Reading a binder for a DUF1877 domain-containing protein, one substitution at a time

The target is a DUF1877 domain-containing protein from Actinomadura; the sequence shown may be one domain of it.

Target sequence: MLLARVAPAVLGECGRSVAVLDRLCSFEALAASEYLDLDWAGGGIVHVCEVLGAGAVRGLLDGGEEVNLAYRDRPDGVVEPPRAVAAEDVARCAAQLEGIGPEGLPAALPSDPDAAGTLLGEPYASMEGHPLDYMAAHFTALRRFCRVAAERRLAVVTWWD

Starting binder, the first reference: MTMWEFIELMLEKKAAGRNPFLGESDDPEYPYFLEFEDDGEPVVYYFKSLYALYKFAKKKFRR

The predicted pose of the binder on its target:
């Protein structure tokens, strides 16, 4: 899963122009720091965040509205079409994520690495060591990403590529 | 959607012109393989997991 944090006006342009949306999803519209690659960590992060009382993270990663329906027809496009979450919902998610330190994540998972991998599934089940290490790295990156987005009143666009 | 299903969609969108094939092998150490045409020649790569195959395919067929 890929994320971009965008000004609401830029999101509006993406909704009106397939070309603008394509530049965004091709990493051509923004500085590299405005993008985050969550890889396959999102499902595990949603799970632990719901256990820990940060249920708004599901709305960020699994929710949102499709940005531009015409983007579906691209022959060489993204695997799943881009969705957007409004700045207000991003800010709510960011506030909930701030309530969870990375040191809090172990409480939401089995201590046994094999049990944690079974609970979370792929790719966690295939990883060497405890799945927590992979999750915690991406969780820390997501929390920082959302903090900056909230401070700057940005929307978030998500897609699979 | 499963990781297998996602990789199939990725190959369909990004590697259609390379005749991609995602499969399982009899080797318990390398249970997955990806076959495709690289510069017109058929090649095959074996992987320890679907995640390893995904990481390879993402890099090989990036936009």
């Amino acid at each position: 899963m890929l994320l971009a944090r965008v000004a609401p006006a830029v999101l509006g342009e993406c909704g009106r122009s397939v070309a603008v949306l394509d530049r965004l999803c091709s990493f051509e519209a923004l500085a590299a720091s405005e993008y985050l690659d969550l890889d396959w960590a999102g499902g595990g992060i949603v799970h632990v965040c719901e256990v820990l009382g940060a249920g708004a993270v599901r709305g960020l990663l699994d929710g949102g509205e499709e940005v531009n329906l015409a983007y579906r027809d691209r022959p060489d496009g993204v695997v799943e079409p881009p969705r957007a979450v409004a700045a207000e919902d991003v800010a709510r998610c960011a506030a909930q994520l701030e309530g969870i330190g990375p040191e809090g994540l172990p409480a939401a998972l089995p201590s046994d690495p094999d049990a944690a991998g079974t609970l979370l599934g792929e790719p966690y089940a295939s990883m060497e060591g405890h799945p927590l290490d992979y999750m915690a790295a991406h969780f820390t990156a997501l929390r920082r990403f959302c903090r900056v987005a909230a401070e700057r009143r940005l929307a978030v666009v998500t897609w699979w590529d | 959607m499963t990781m297998w299903e996602f990789i199939e969609l990725m190959l369909e969108k990004k590697a259609a012109g390379r005749n991609p094939f995602l499969g399982e092998s009899d080797d318990p150490e390398y249970p997955y393989f990806l076959e495709f045409e690289d510069d017109g020649e058929p090649v095959v790569y074996y992987f320890k997991s679907l995640y390893a195959l995904y990481k390879f395919a993402k890099k090989k067929f990036r936009r």

Every structure and every effect described here is computed: each effect comes from how a structure prediction model rates the interface, and no experiment has confirmed any of them.

1. What happens when F6S, Y54P and K58R enter the reference together? In the binder's first helix, F6 lies against target residues W40, V79 and W160. In its second helix, Y54 rests on W40 and K58 forms a salt bridge with D37. Result: The variant is predicted to be strongly deleterious, and the reference stays unchanged. The model no longer settles on a trustworthy placement, so no new contacts can be read. A likely contributor is proline, which tends to disrupt a helix, but the three substitutions are not separated.

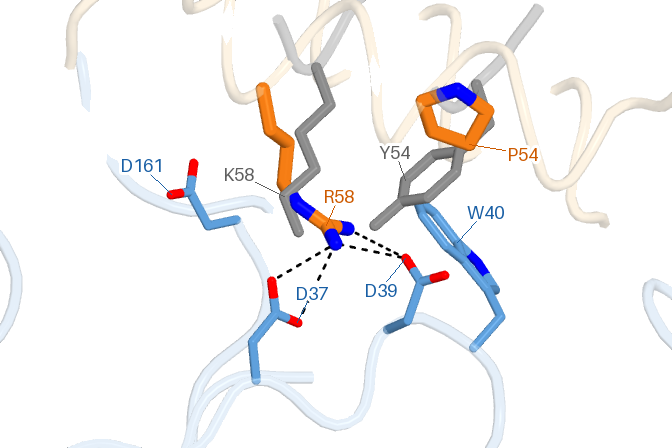
Close-up of K58R and Y54P, with the old side chains in gray, the new ones in orange and target residues D37, D39, W40 and D161 in blue. Each close-up shows one of several predicted models, with close polar atoms joined by dashes; only those that persist from model to model count as bonds in the text.

2. Can the binder take F6T, L9W and R63K at once? F6 touches target W40, V79 and W160, and L9, one helical turn on, touches V79. R63, in the loop at the end of the chain, forms a salt bridge with D22, hydrogen-bonds to S26 and lies against D161. Result: This combination is predicted to be strongly deleterious and is dropped. The binder has no reliable position on the target. K63 keeps the positive charge, so charge loss cannot be the explanation; the small T6 and the bulky W9 may both fit poorly, though neither is tested alone.

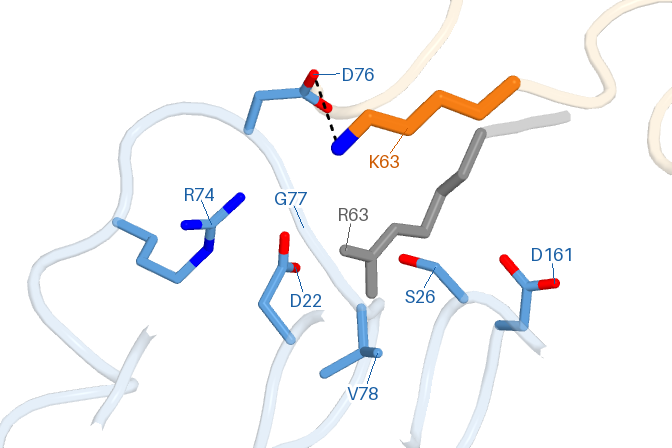
Close-up of R63K, with target residues D22, S26, R74, D76, G77, V78 and D161.

3. How does the first helix fare with M3I, F6R and K13R? M3 sits against target W40, E122 and P123, F6 against W40, V79 and W160, and K13 against V79. Result: The variant is predicted to be strongly deleterious, so the reference carries on without it. The predicted complex is too uncertain to interpret contact by contact. One plausible reason is that R6 puts a charge where an aromatic ring met largely nonpolar neighbours, but the other two substitutions may share the blame.

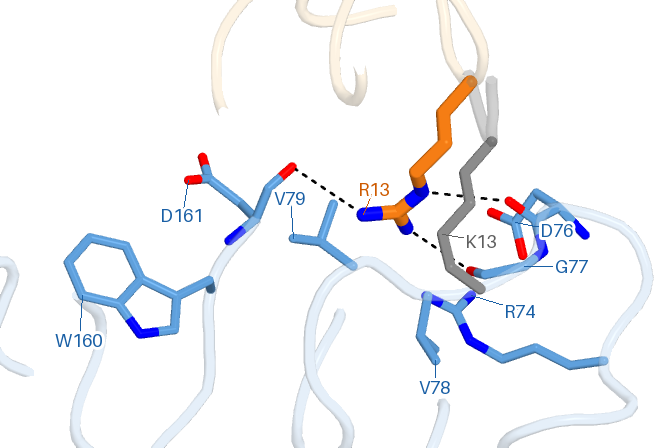
Close-up of K13R, with target residues R74, D76, G77, V78, V79, W160 and D161.

4. What if the substitutions are F6Q, K13H and R63M? F6 covers target W40, V79 and W160, K13 lies along V79, and R63 pairs with D22, hydrogen-bonds to S26 and touches D161. Result: A strongly deleterious effect is predicted, and none of the three is kept. No dependable interface remains to describe. M63 cannot form the salt bridge to D22, which may matter, but the polar Q6 and the altered position 13 are equally open to suspicion.

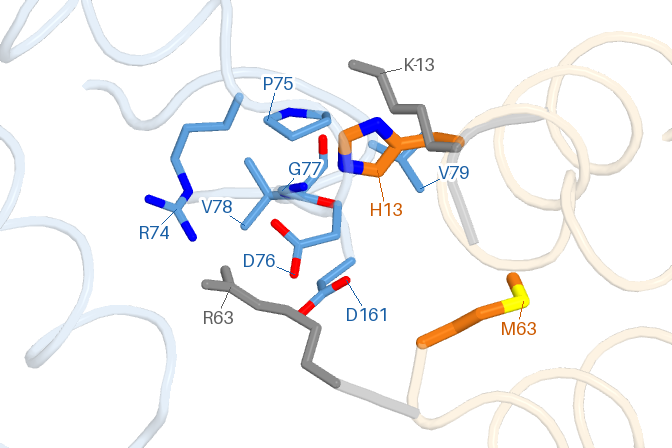
Close-up of K13H and R63M, the variant laid onto the earlier design's pose, with target residues R74, P75, D76, G77, V78, V79 and D161.

5. Does the reference gain from M10V, K13L and R63Q? M10 and K13 both contact target V79 from the first helix, while R63 holds D22 by a salt bridge and S26 by a hydrogen bond, and also touches D161. Result: The prediction is strongly deleterious, and the reference is retained. Again the model gives no firm placement. Q63 is polar but uncharged, so losing the ionic pairing with D22 is a reasonable suspicion rather than an isolated cause.

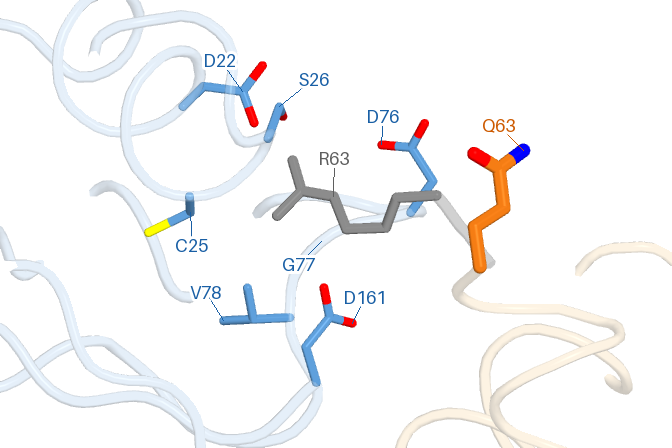
Close-up of R63Q, the variant laid onto the earlier design's pose, with target residues D22, C25, S26, D76, G77, V78 and D161.

6. What do M3E, K13Y and Y54H do in combination? M3 touches target W40, E122 and P123, K13 touches V79, and Y54 lies on W40. Result: Together they are predicted to be strongly deleterious and go no further. The binding arrangement is lost in the model, leaving no contacts to compare. E3 would bring a negative charge close to the target's own E122, so repulsion is a possible factor, though not one this variant can single out.

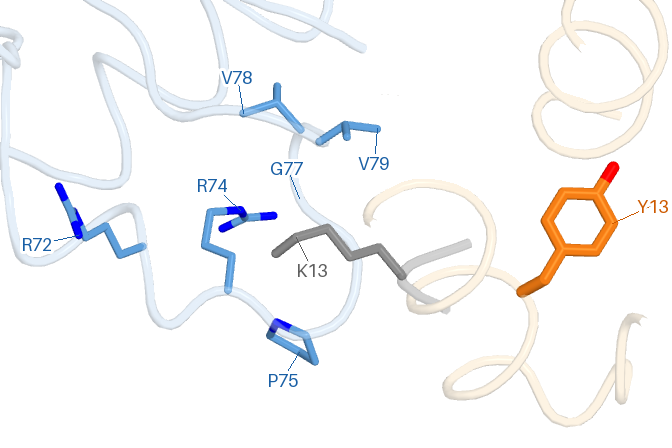
Close-up of K13Y, the variant laid onto the earlier design's pose, with target residues R72, R74, P75, G77, V78 and V79.

7. How does the binder respond to K13M, K55E and R63Y? K13 contacts target V79. K55, in the second helix, forms a salt bridge with D39, and R63 forms one with D22 while hydrogen-bonding to S26 and touching D161. Result: The variant is predicted to be strongly deleterious and is set aside. The model offers no placement worth reading. Charge is the likeliest theme: E55 would face D39 with like charge, and Y63 cannot pair ionically with D22. Their separate shares are unknown.

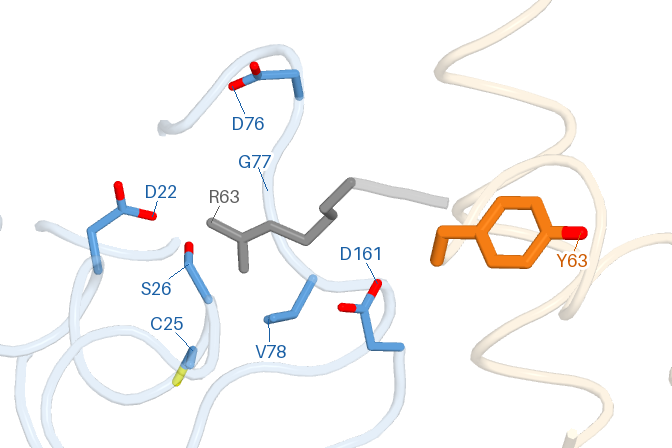
Close-up of R63Y, the variant laid onto the earlier design's pose, with target residues D22, C25, S26, D76, G77, V78 and D161.

8. Can K13N and Y51H be accommodated? K13 lies against target V79. Y51, in the second helix, hydrogen-bonds to D39 and also touches W40, P123 and M127. Result: The pair is predicted to be strongly deleterious, leaving the reference as it was. Confidence in the complex collapses, so the new side chains have no readable contacts. H51 has a smaller, more polar ring than tyrosine and may cover W40 and P123 less well, but K13N changes alongside it.

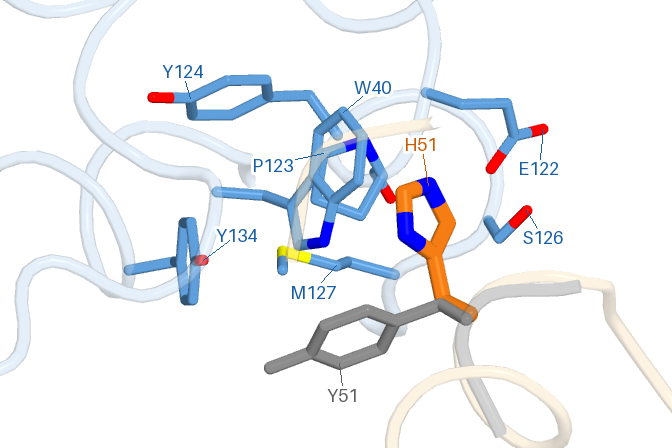
Close-up of Y51H, the variant laid onto the earlier design's pose, with target residues W40, E122, P123, Y124, S126, M127 and Y134.

9. What does L9I do on its own? L9 is in the first helix, and its one target contact is V79. Result: The substitution is predicted to be neutral, and the reference keeps L9. I9 still touches V79, while K14 loses its close contact with D161. Leucine and isoleucine are similar in size and equally nonpolar, which probably explains the small effect.

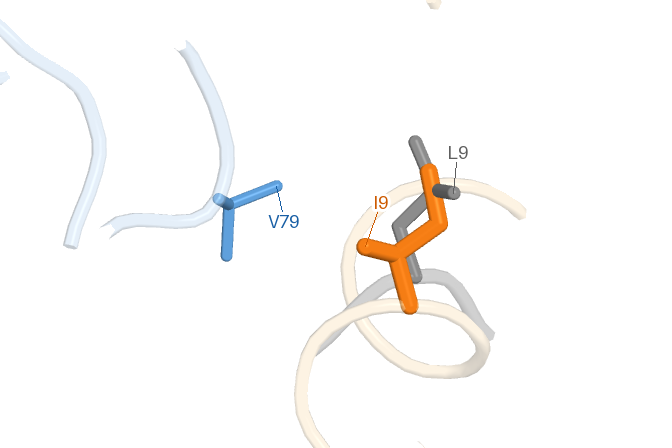
Close-up of L9I, with target residue V79.

10. What follows from F6L, L9V and R63P? F6 touches target W40, V79 and W160, L9 touches V79, and R63 pairs with D22, hydrogen-bonds to S26 and meets D161. Result: The variant is predicted to be deleterious, though less severely than the earlier failures, and it is not adopted. L6 and V9 keep the neighbours of the residues they replace, but P63 has no lasting contact with the target. K58 gains a salt bridge with D161, while K14 exchanges its own for a hydrogen bond to that residue's backbone, and M3 moves off E122. The lost contacts of R63 are a likely part of the cost, although the loss of the aromatic ring at position 6 could add to it.

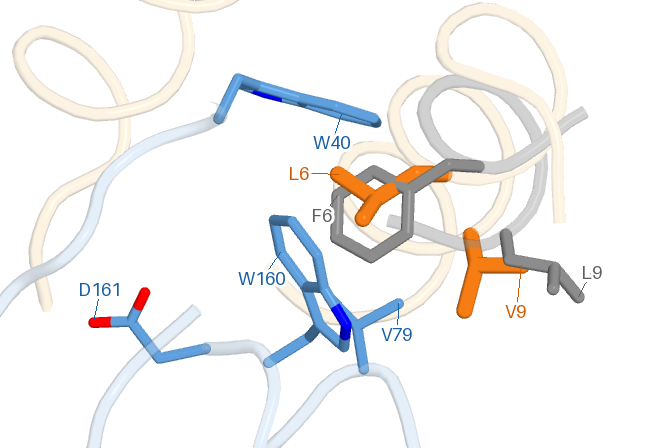
Close-up of F6L and L9V, with target residues W40, V79, W160 and D161.

11. Does the reference tolerate Y54V with R63M? Y54 lies on target W40, and R63 makes the salt bridge to D22, the hydrogen bond to S26 and the contact with D161. Result: Strongly deleterious is the prediction, and both substitutions are discarded. No credible interface is left to inspect. V54 lacks an aromatic ring to set against W40 and M63 lacks a charge for D22; either loss could contribute.

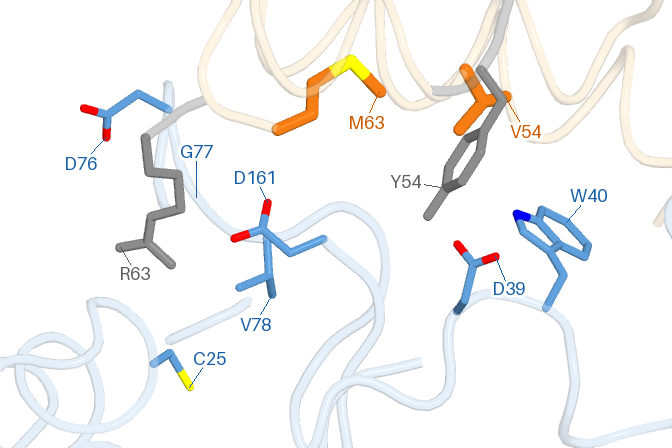
Close-up of R63M and Y54V, the variant laid onto the earlier design's pose, with target residues C25, D39, W40, D76, G77, V78 and D161.

12. What does F6Y change by itself? F6 sits among target W40, V79 and W160. Result: This single substitution is predicted to be beneficial, and the reference now carries Y6. Y6 keeps all three neighbours and adds D161. Elsewhere M1 reaches W160 and Y54 hydrogen-bonds to D39, while K55 loses its salt bridge with D39 and K14 its close contact with D161. Tyrosine keeps the aromatic ring and adds a polar hydroxyl, which may suit a site that includes D161.

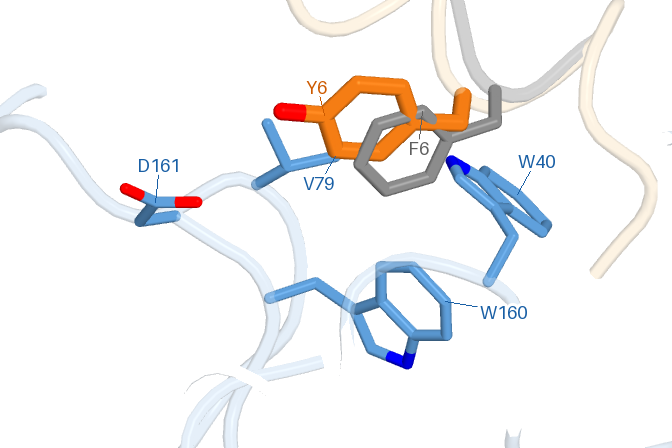
Close-up of F6Y, with target residues W40, V79, W160 and D161.

13. How do L9V and K58Y act together on the Y6 reference? L9 touches target V79, and K58, in the second helix, now has only a marginal contact with D161. Result: The pair is predicted to be beneficial, and both substitutions join the reference. V9 stays on V79, while Y58 lies against D161 and hydrogen-bonds to it. The firmer contact at position 58 is the plainer explanation, but the two effects are not separated.

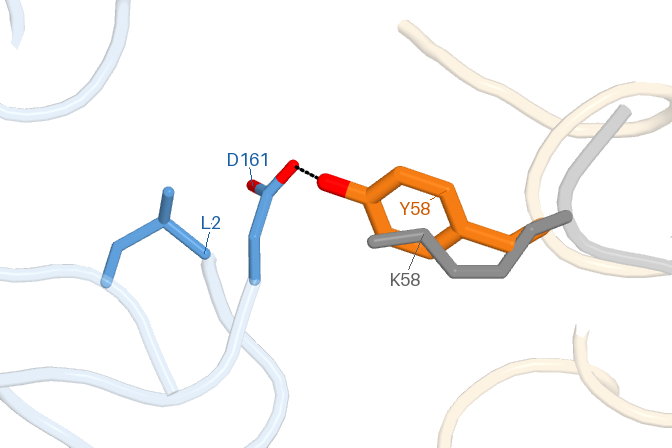
Close-up of K58Y, with target residues L2 and D161.

14. What happens with Y6F, K14R and L53A? Y6 touches target W40, V79, W160 and D161 and hydrogen-bonds to the backbone of D161. K14 forms a salt bridge with D161, and L53, in the second helix, has no steady target contact. Result: The variant is predicted to be beneficial, and all three substitutions are carried forward, returning position 6 to phenylalanine. F6 keeps its four neighbours without the hydrogen bond. R14 hydrogen-bonds to the backbone of G77 and D161, and R63 gains one to the backbone of C25. Arginine's several hydrogen-bonding groups may compensate for the lost hydroxyl, but the contacts do not show what A53 contributes.

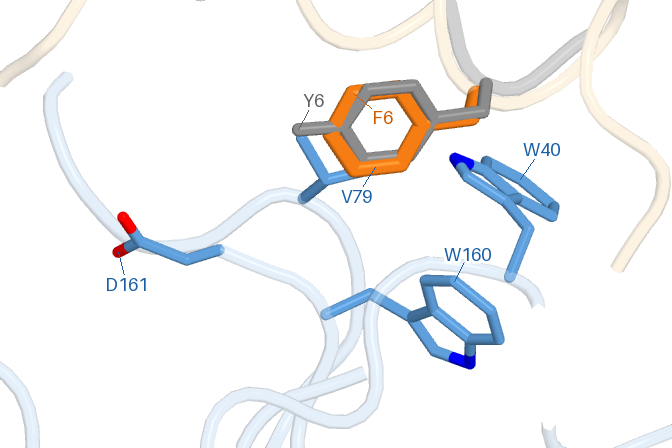
Close-up of Y6F, with target residues W40, V79, W160 and D161.

15. Does P42E matter? P42 is in a binder strand and has no steady contact with the target. Result: It is predicted to be neutral, and P42 stays. E42 makes no steady target contact either, so the interface probably has little to gain or lose here.

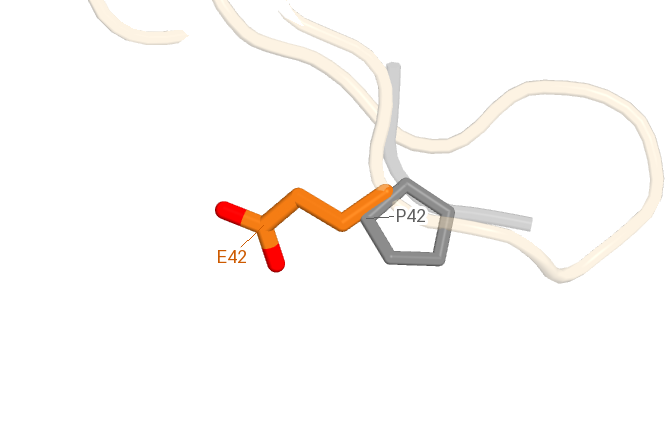
Close-up of P42E, with no target residue close enough to be drawn.

16. What if F33Y accompanies P42E? Both positions are in binder strands, and neither F33 nor P42 steadily touches the target. Result: The double variant is predicted to make essentially no difference, a neutral outcome, and the reference is unchanged. Y33 and E42 remain out of contact, which fits the lack of effect.

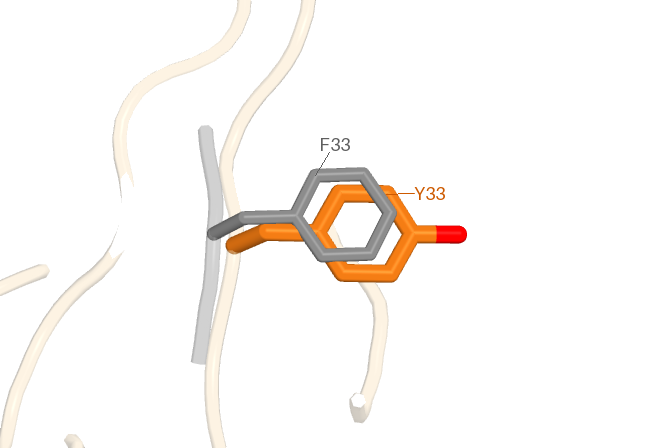
Close-up of F33Y, with no target residue close enough to be drawn.

17. Can the reference absorb M3D, R14T and R63N? M3 touches target W40, E122 and P123, and R14 hydrogen-bonds to the backbone of G77 and D161. R63 now forms salt bridges with D22 and D161, hydrogen-bonds to S26 and the backbone of C25, and touches G77 and V78. Result: The combination is predicted to be strongly deleterious and is rejected. The model cannot place the binder with confidence. Two positive charges vanish and a negative one appears, a poor match for a surface containing D22, E122 and D161, though the individual costs remain unknown.

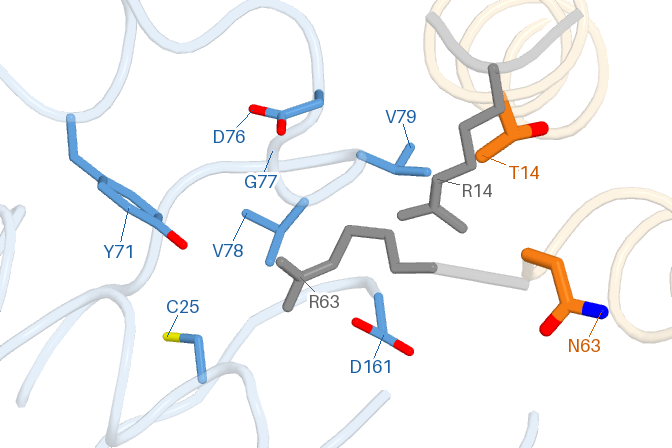
Close-up of R63N and R14T, the variant laid onto the earlier design's pose, with target residues C25, Y71, D76, G77, V78, V79 and D161.

18. What does I7L do alone? I7 is in the first helix but has no steady target contact. Result: The substitution is predicted to be neutral, so I7 remains. L7 does not touch the target either. M3 loses its contact with E122 and R14 its hydrogen bond to the backbone of G77, yet the overall prediction hardly moves; the contacts do not explain why.

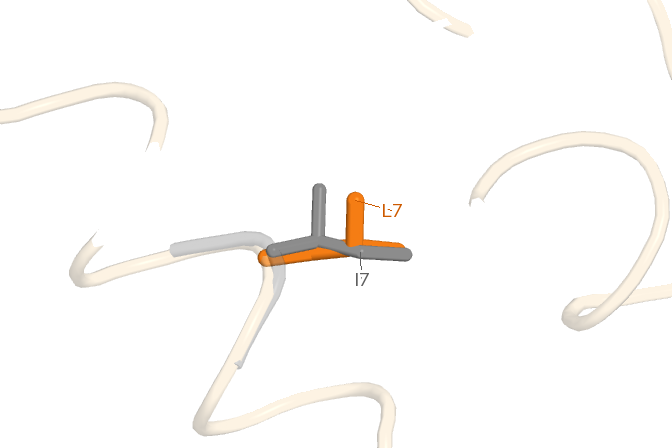
Close-up of I7L, with no target residue close enough to be drawn.

The best design is therefore the reference from question 14. It differs from the start by L9V, K14R, L53A and K58Y, and is predicted to be far better than it.

Final sequence: MTMWEFIEVMLEKRAAGRNPFLGESDDPEYPYFLEFEDDGEPVVYYFKSLYAAYKFAYKKFRR

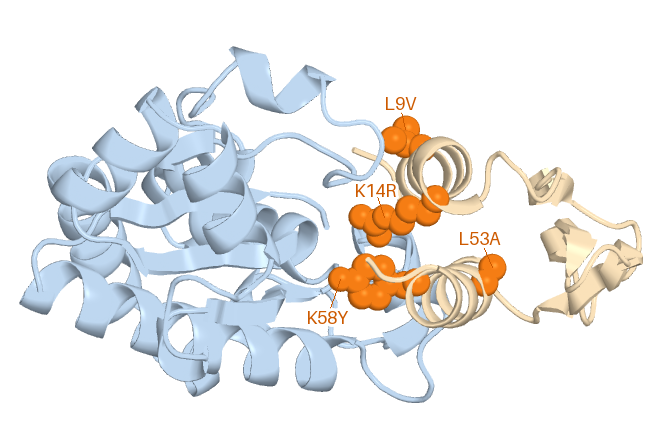
The whole final complex, with the target in pale blue, the binder in pale orange and the side chains that differ from the start as orange spheres.

What does this target want from a binder? The predictions favor an aromatic side chain at position 6, against W40, V79 and W160. Tyrosine is beneficial there alone, and phenylalanine returns within a beneficial combination, so the choice between them stays open. Small polar or charged replacements appear only in failing combinations. Position 9 needs a modest aliphatic side chain for V79: isoleucine is neutral, and valine appears in both a better and a worse variant.

In the second helix, the predictions favor keeping Y51 and Y54 near D39 and W40, and tyrosine at 58 to meet D161. At the acidic edge, R63 reaches D22 and D161, and every variant that replaces it loses, even with lysine, though never in isolation. Arginine at 14 looks favorable within its combination. M3, M10 and K13 are also best left alone for now, since their replacements occur only in losing groups.

What should be avoided? Chiefly, negative charge facing D39 or E122, and giving up R63. Positions 7, 33 and 42 lie off the interface, and the changes tried there bring no predicted gain.